# Fitting a nanobody to a bacterial monooxygenase

The target, an antibiotic biosynthesis monooxygenase from Planctomycetia (possibly a single domain of it), presented a chemically mixed site. Small nonpolar patches of proline, leucine and alanine lay among charged side chains, largely on loops. A binder had to cover those patches while replacing the hydrogen bonds that neighbouring polar groups would otherwise make with water.

Target sequence: MKINRRTLLASGTALAGLSYLGGGLQAGGAETATVPADAIILTAMVKAKTGQEEAVKKALMSMVEPTRQEPGCLCYNLHQSKSAPTNFMFYEQWASKKALDAHGKTPHMKALGGKLKGKTDKGGGVVFYELLE

Starting nanobody: QVKLEESGGGLVQAGGSLRLSCAASGRTLSDYTMGWFRQTPGKERELVAAIRWSDGNTHYADSVKGRFTISRDNAKSTVYLQMNSLKPEDTAVYYCAAWEPSTALIYWGPGTQVTVSS

Backbone model:
Amino acid sequence: MKINRRTLLASGTALAGLSYLGGGLQAGGAETATVPADAIILTAMVKAKTGQEEAVKKALMSMVEPTRQEPGCLCYNLHQSKSAPTNFMFYEQWASKKALDAHGKTPHMKALGGKLKGKTDKGGGVVFYELLE
Amino acid sequence: QVKLEESGGGLVQAGGSLRLSCAASGRTLSDYTMGWFRQTPGKERELVAAIRWSDGNTHYADSVKGRFTISRDNAKSTVYLQMNSLKPEDTAVYYCAAWEPSTALIYWGPGTQVTVSS
């Protein structure tokens, strides 16, 4: 696995989206709070340079559908901070480390670097989480 | 909501084969991934295999690659897990699962026991 976690730094409360897991269910045994044993939960923050917000937004939006088509992707949602519009955050769940590693090698992930070149600031990052409730 | 109904579990000798089936109802599956997780006592569920409904792309745990095959039948809204060359280590409760990556929700079947004897 070659994901460079140290070049993307997360800040803030990126886990607000976890409340979306609360849809209690159902005949047939649905369980919304269960996370697979090997699941990887993370936030990935990208900080756009001032004035580059729309270009960065477009680049990051291009990741959403292709990533959701990866069979190892459990959740992939893009957010923009209301108070700091330069700050974007993906909330991500992956079925395993192997699934996350495969994501790092996809054509859409490889293309993203070029789309972001010269448009981002330091201060982004990846933060890993454990589901508590 | 999605309702999942599983079948095909049971007892089998090491080296044998089983085929699990999981029929889905309740929603159009076009944005879903379906798959199989398994759970042994004292551990949490772990992914075994997954398939994207839209294009059939698959993902497998390393421990089952080459031995297990996931497939789908669109007309029946059904996913299958063909398990070959079974080992005692494959003994677990197998759960069918369905999820839409935009929602972070996982729908689970009730589970079916697979027991592989030596």

All structures and binding changes came from computational prediction, with no laboratory measurement. Numbering runs sequentially along each chain rather than by an antibody scheme, and residues belong to the nanobody unless labelled as the target's. Each mutant was made from and compared with the current lead, initially the starting nanobody.

## 1. E100D

E100D was predicted to diminish binding sharply. In CDR3, E100 had only grazed target L74, and aspartate kept its charge on a chain one carbon shorter. Yet the mutant could not be placed reliably on the target, which so faint a contact did not explain.

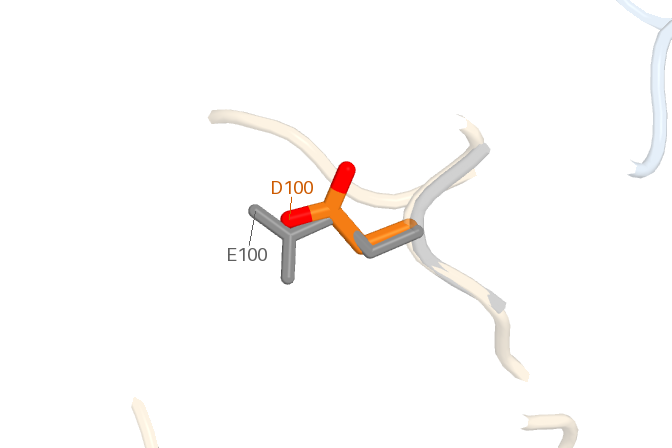
E100D on the earlier design's pose, with the old side chain gray and the new one orange; target residues, blue in these close-ups, are too distant to be drawn. These views use one predicted model apiece and draw its polar contacts as dashes; the discussion ignores those that don't recur across predictions.

## 2. N57L

With N57L, the modelled interface deteriorated severely. N57 in CDR2 had rested against target P71. Leucine would ordinarily suit a proline ring, but no dependable binding mode emerged, and the contacts offered no reason.

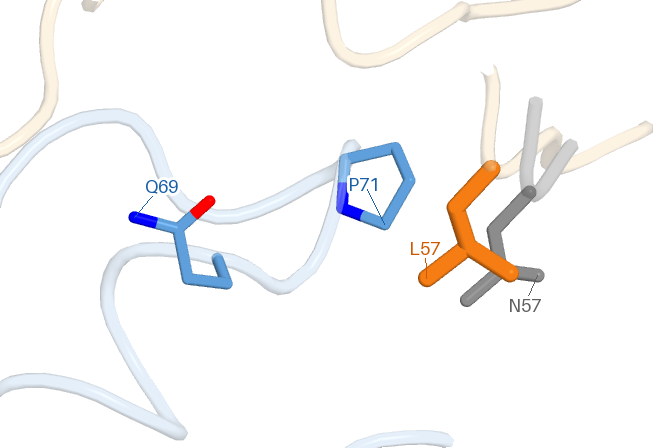
N57L with target Q69 and P71.

## 3. R52K/P101F/L105Q

R52K/P101F/L105Q was a far poorer predicted binder, with no reliable placement. R52 in CDR2 had hydrogen-bonded to target Q69 and the backbone of target R68, a pattern that lysine's single amino group might struggle to copy. In CDR3, P101 had leaned on target R68 and formed a backbone hydrogen bond with target Y76, while L105 had no lasting contact. No single substitution could be blamed.

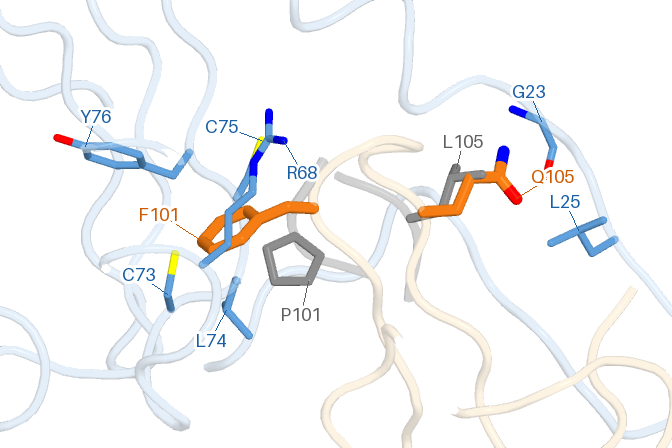
P101F and L105Q on the earlier design's pose, with target residues including R68, L74 and Y76.

## 4. S54G/P101V/Y107W

S54G/P101V/Y107W was expected to be a much weaker binder, and its orientation was uncertain. Glycine removed the CDR2 hydroxyl of S54, a residue that had hydrogen-bonded to target Q69, and valine removed the proline ring beside target R68. Y107 in CDR3 had made no persistent contact. The three effects could not be separated.

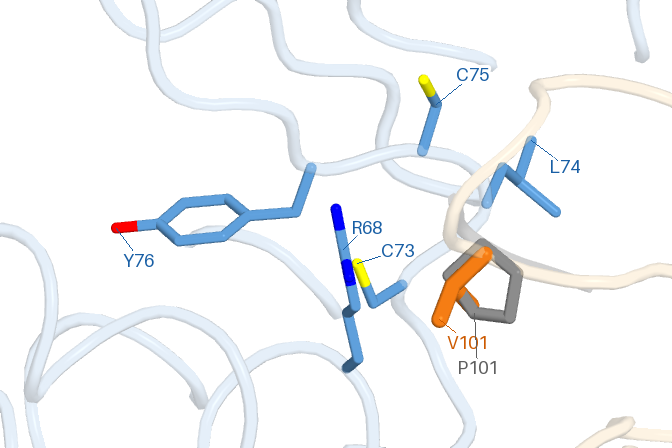
P101V on the earlier design's pose, with target R68 and C73 through Y76.

## 5. A50S

The modelled interface deteriorated greatly with A50S, leaving no trustworthy pose. The methyl group of A50 in CDR2 had sat against target P71. Serine probably put a hydroxyl where it would shed water without finding a hydrogen-bond partner.

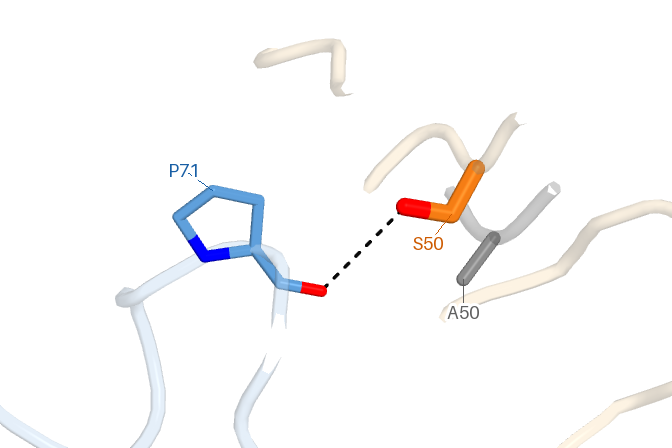
A50S with target P71.

## 6. Y107I

Y107I was predicted to diminish binding heavily, and the complex could not be modelled with confidence. Y107 had no consistent target contact to lose. An effect on the shape of CDR3 was possible but unproven.

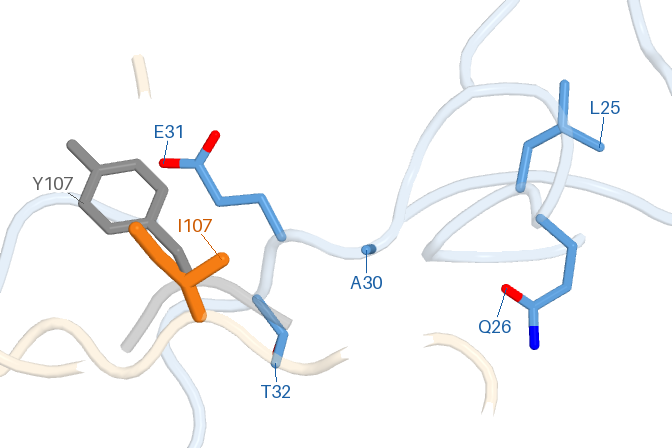
Y107I with target L25, Q26, A30, E31 and T32.

## 7. P101I

P101I made a far poorer predicted binder without a convincing pose. Isoleucine remained nonpolar but lacked proline's restraint on the backbone. The ring had plausibly held CDR3 in shape to meet target R68 and the backbone of target Y76, consistent with the losses in the phenylalanine and valine mutants.

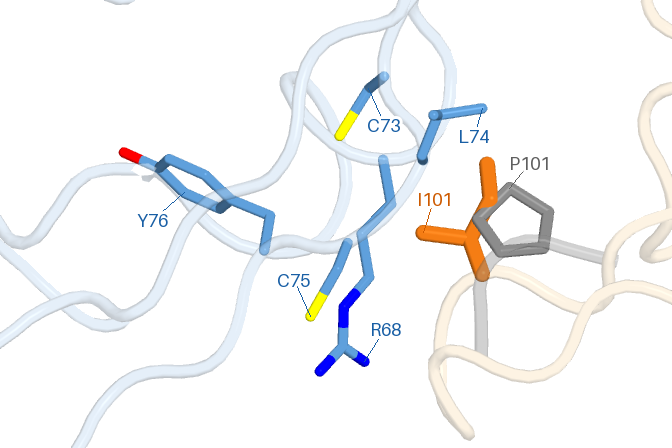
P101I with target R68 and C73 through Y76.

## 8. R52E/N57L/W99Y

For R52E/N57L/W99Y, the modelled interface deteriorated drastically and no clear placement remained. Glutamate reversed the charge of R52 and could not donate its hydrogen bonds. Tyrosine replaced the CDR3 tryptophan that had covered target L74 and hydrogen-bonded to the backbone of target C73. Since N57L alone had done similar damage, the other two substitutions could not be judged.

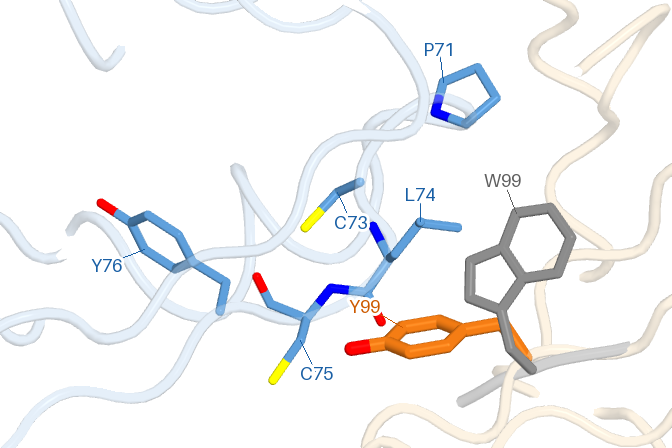
W99Y on the earlier design's pose, with target P71 and C73 through Y76.

## 9. W99F

W99F was expected to be a much weaker binder and had no credible pose. Phenylalanine offered a smaller surface to target L74 and no ring NH for the backbone of target C73. The site probably needed tryptophan's particular pairing of bulk and hydrogen-bond donor, which tyrosine had not reproduced either.

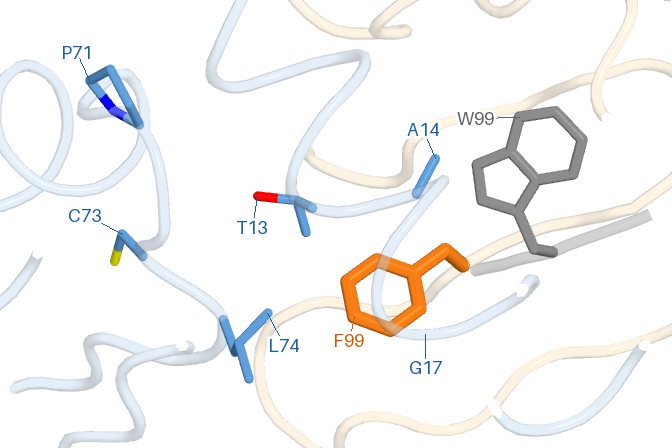
W99F with target residues including P71, C73 and L74.

## 10. D31G/N57L/E100N

D31G/N57L/E100N was a poorer predicted binder. Position 31 in CDR1 had no stable contact before or after, and N100 skimmed target L74 as glutamate had. The nanobody shifted, however: L57, T33 and A50 no longer lay against target P71, and framework F37 left target P36. Uncovering both prolines probably accounted for the loss, though the responsible substitution was unclear.

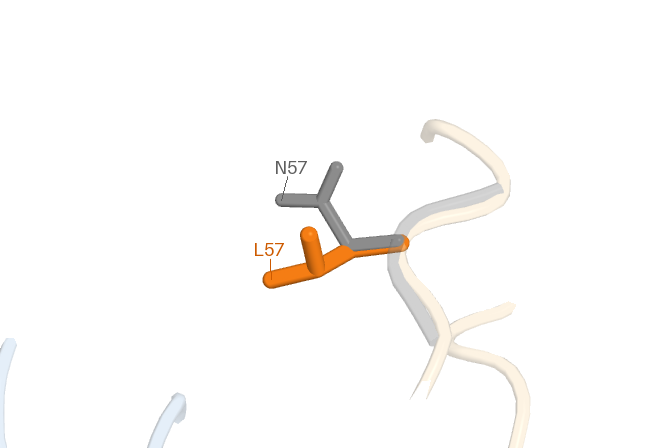
N57L with the old binder laid onto the new pose and no target residue near enough to draw.

## 11. D55T

D55T was predicted to boost binding and became the current lead. This CDR2 position only brushed target Q69 with either side chain, and R52 actually lost its contact with target P71, so the contacts did not explain the gain. Removing a charge at the rim may have lowered the cost of displacing water.

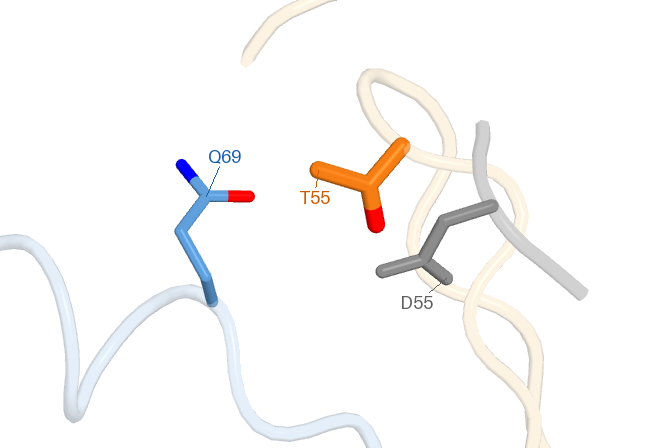
D55T with target Q69.

## 12. E100D

On the lead carrying D55T, E100D left the modelled interface essentially unchanged and was not kept. Both acids made only glancing contact with target L74. The contrast with the first mutant showed that a substitution's predicted effect could depend on the surrounding sequence.

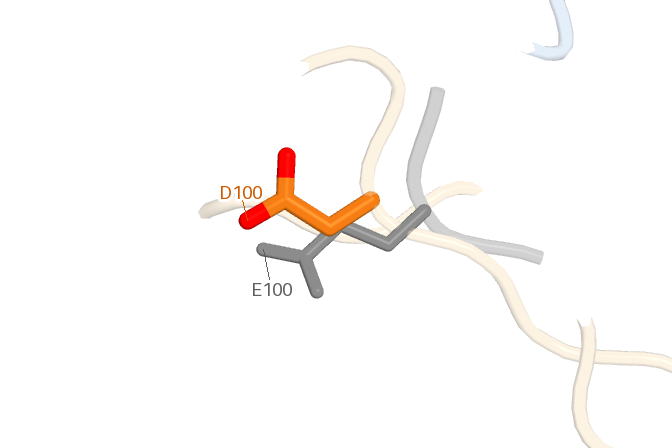
E100D, with no target residue near enough to draw.

## 13. T58A/T103S/I106T

T58A/T103S/I106T was expected to be a weaker binder. In CDR3, I106 had bridged target P36 and L74, whereas threonine made a backbone hydrogen bond with target T34. S103 lost a light touch on target L74 and C75, while position 58 in CDR2 still grazed target P71.

As the pose moved, W99 and Y107 gained packing against target C73 and A33 respectively, but N57 left target P71 and D31 approached the like-charged target E65. Lost nonpolar cover and repulsion may have outweighed the additions, although no substitution was isolated.

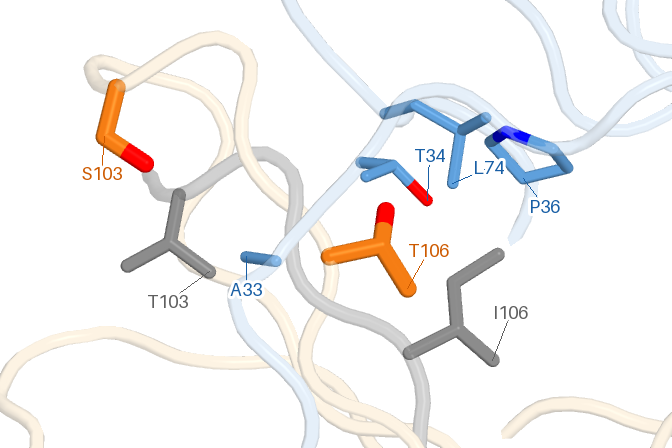
I106T and T103S with target A33, T34, P36 and L74.

## 14. R52P/I106Y/Y107R

R52P/I106Y/Y107R was predicted to diminish binding steeply, with no reliable pose. Proline could not supply the hydrogen bonds of R52, tyrosine may have crowded the space between target P36 and L74, and arginine added a charge where Y107 had lightly met target T32. Any of these could have contributed.

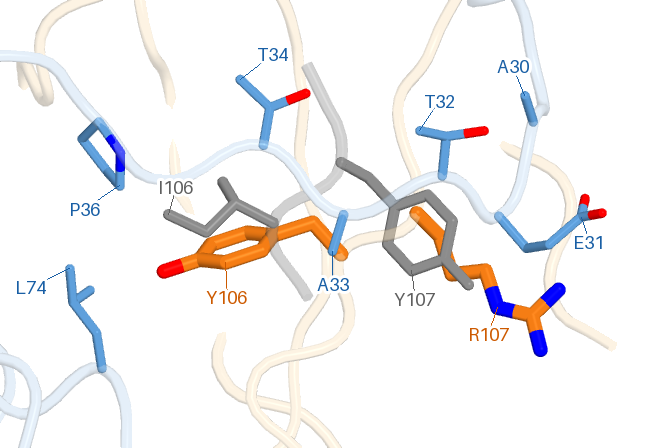
I106Y and Y107R with target residues including T32, P36 and L74.

## 15. D31G/N57L/E100D

With D31G/N57L/E100D, the modelled interface improved, and this mutant became the current lead, retaining D55T. L57 now lay against target P71, offering a nonpolar partner in place of an amide. G31 made no lasting contact, and D100 remained marginal to target L74.

E100D alone had been neutral on the same background, so the gain probably involved D31G, N57L or their combination. Leucine was not favorable in itself, since all three L57 mutants lacking D55T had fared worse. The tenth mutant differed from this one only at positions 55 and 100, suggesting that those residues influenced the pose.

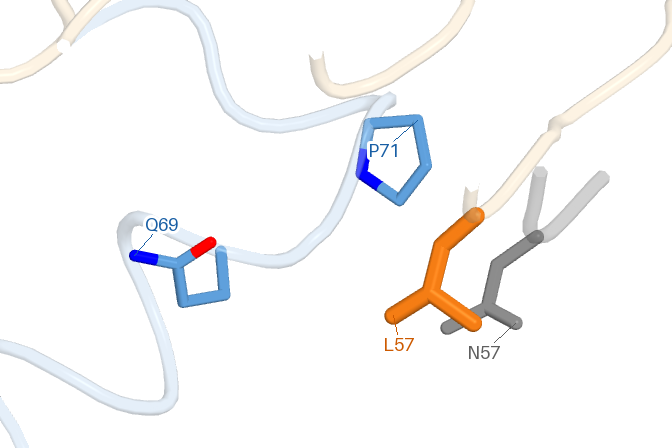
N57L with target Q69 and P71.

## 16. D100R

D100R gave a poorer predicted binder. Arginine skimmed target L74 just as aspartate had, so the contacts gave no explanation. Its length or reversed charge may have disturbed CDR3 between the closely engaged W99 and P101.

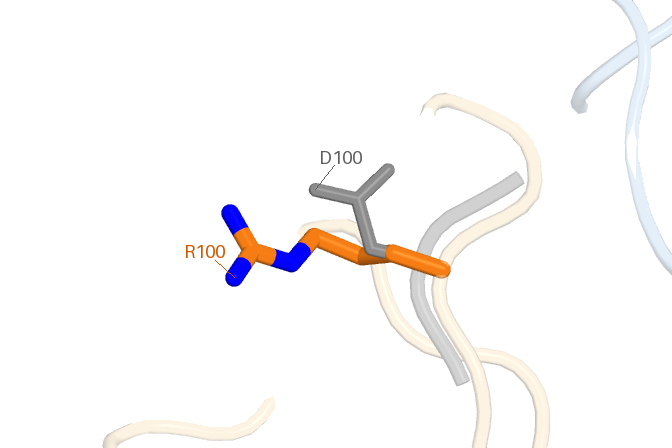
D100R, with no target residue close enough to be shown.

## 17. T103V

Predicted binding stayed about level with T103V, and the current lead was retained. Valine swapped a hydroxyl for a methyl group and, despite a shift in pose, kept the same faint contact with target L74 and C75. The hydroxyl apparently mattered little.

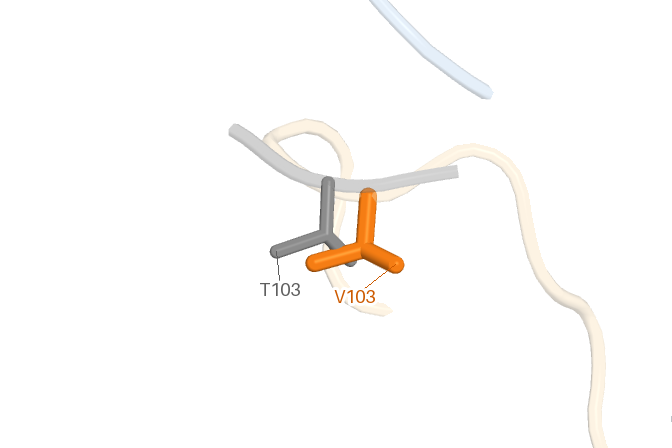
T103V, with no target residue within drawing range.

## 18. D100W

D100W was expected to be a far weaker binder, so the current lead stood. The large ring still only grazed target L74. The nanobody moved, and Y107 gained a hydrogen bond and packing with target E31, yet these additions did not compensate. The contacts left the loss unexplained.

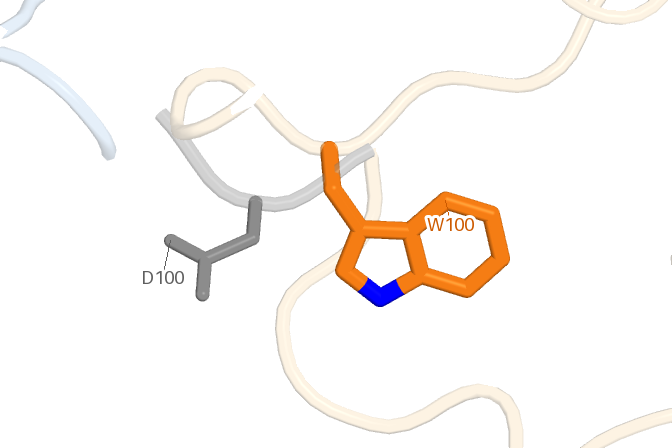
D100W, with no target residue near enough to be shown.

## The resulting nanobody

The best design was the fifteenth mutant, carrying D31G/D55T/N57L/E100D. It was a far better predicted binder than the starting nanobody, although confidence in its modelled interface was only moderate.

Final sequence: QVKLEESGGGLVQAGGSLRLSCAASGRTLSGYTMGWFRQTPGKERELVAAIRWSTGLTHYADSVKGRFTISRDNAKSTVYLQMNSLKPEDTAVYYCAAWDPSTALIYWGPGTQVTVSS

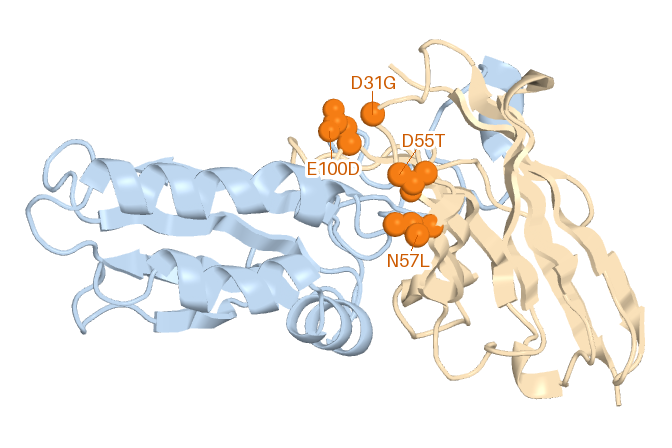
The whole final complex, with the target pale blue, the binder pale orange and side chains that differ from the start as orange spheres.

## What the predictions favored

The predictions favored close cover of the target's nonpolar patches. Target P71 was surrounded by T33, a small nonpolar A50, H59 and, in the final background, L57. Aliphatic I106 spanned target P36 and L74, while framework F37 and W108 also met target P36, and L47 met target A95.

Specific polar contacts accompanied this packing. W99 supplied both a broad ring and a donor for the backbone of target C73. Rigid P101 and its neighbour S102 used their backbones to bond with target Y76 and N77. R52 engaged target R68 and Q69, with S54 also bonding to the latter, though neither binder position was changed alone. Framework D62 and R45 formed salt bridges with target K98 and E31, while E46 remained close to the like-charged target D38.

At the rim, the predictions favored neutral threonine over aspartate at 55 and, in the improved backgrounds, an acidic residue at 100. Position 103 accepted threonine or valine. They argued against a hydroxyl at 50, replacing W99 or P101, isoleucine at 107, and arginine or tryptophan at 100. The gains came from substitutions around an intact core of contacts, and their predicted value could depend strongly on the rest of the sequence.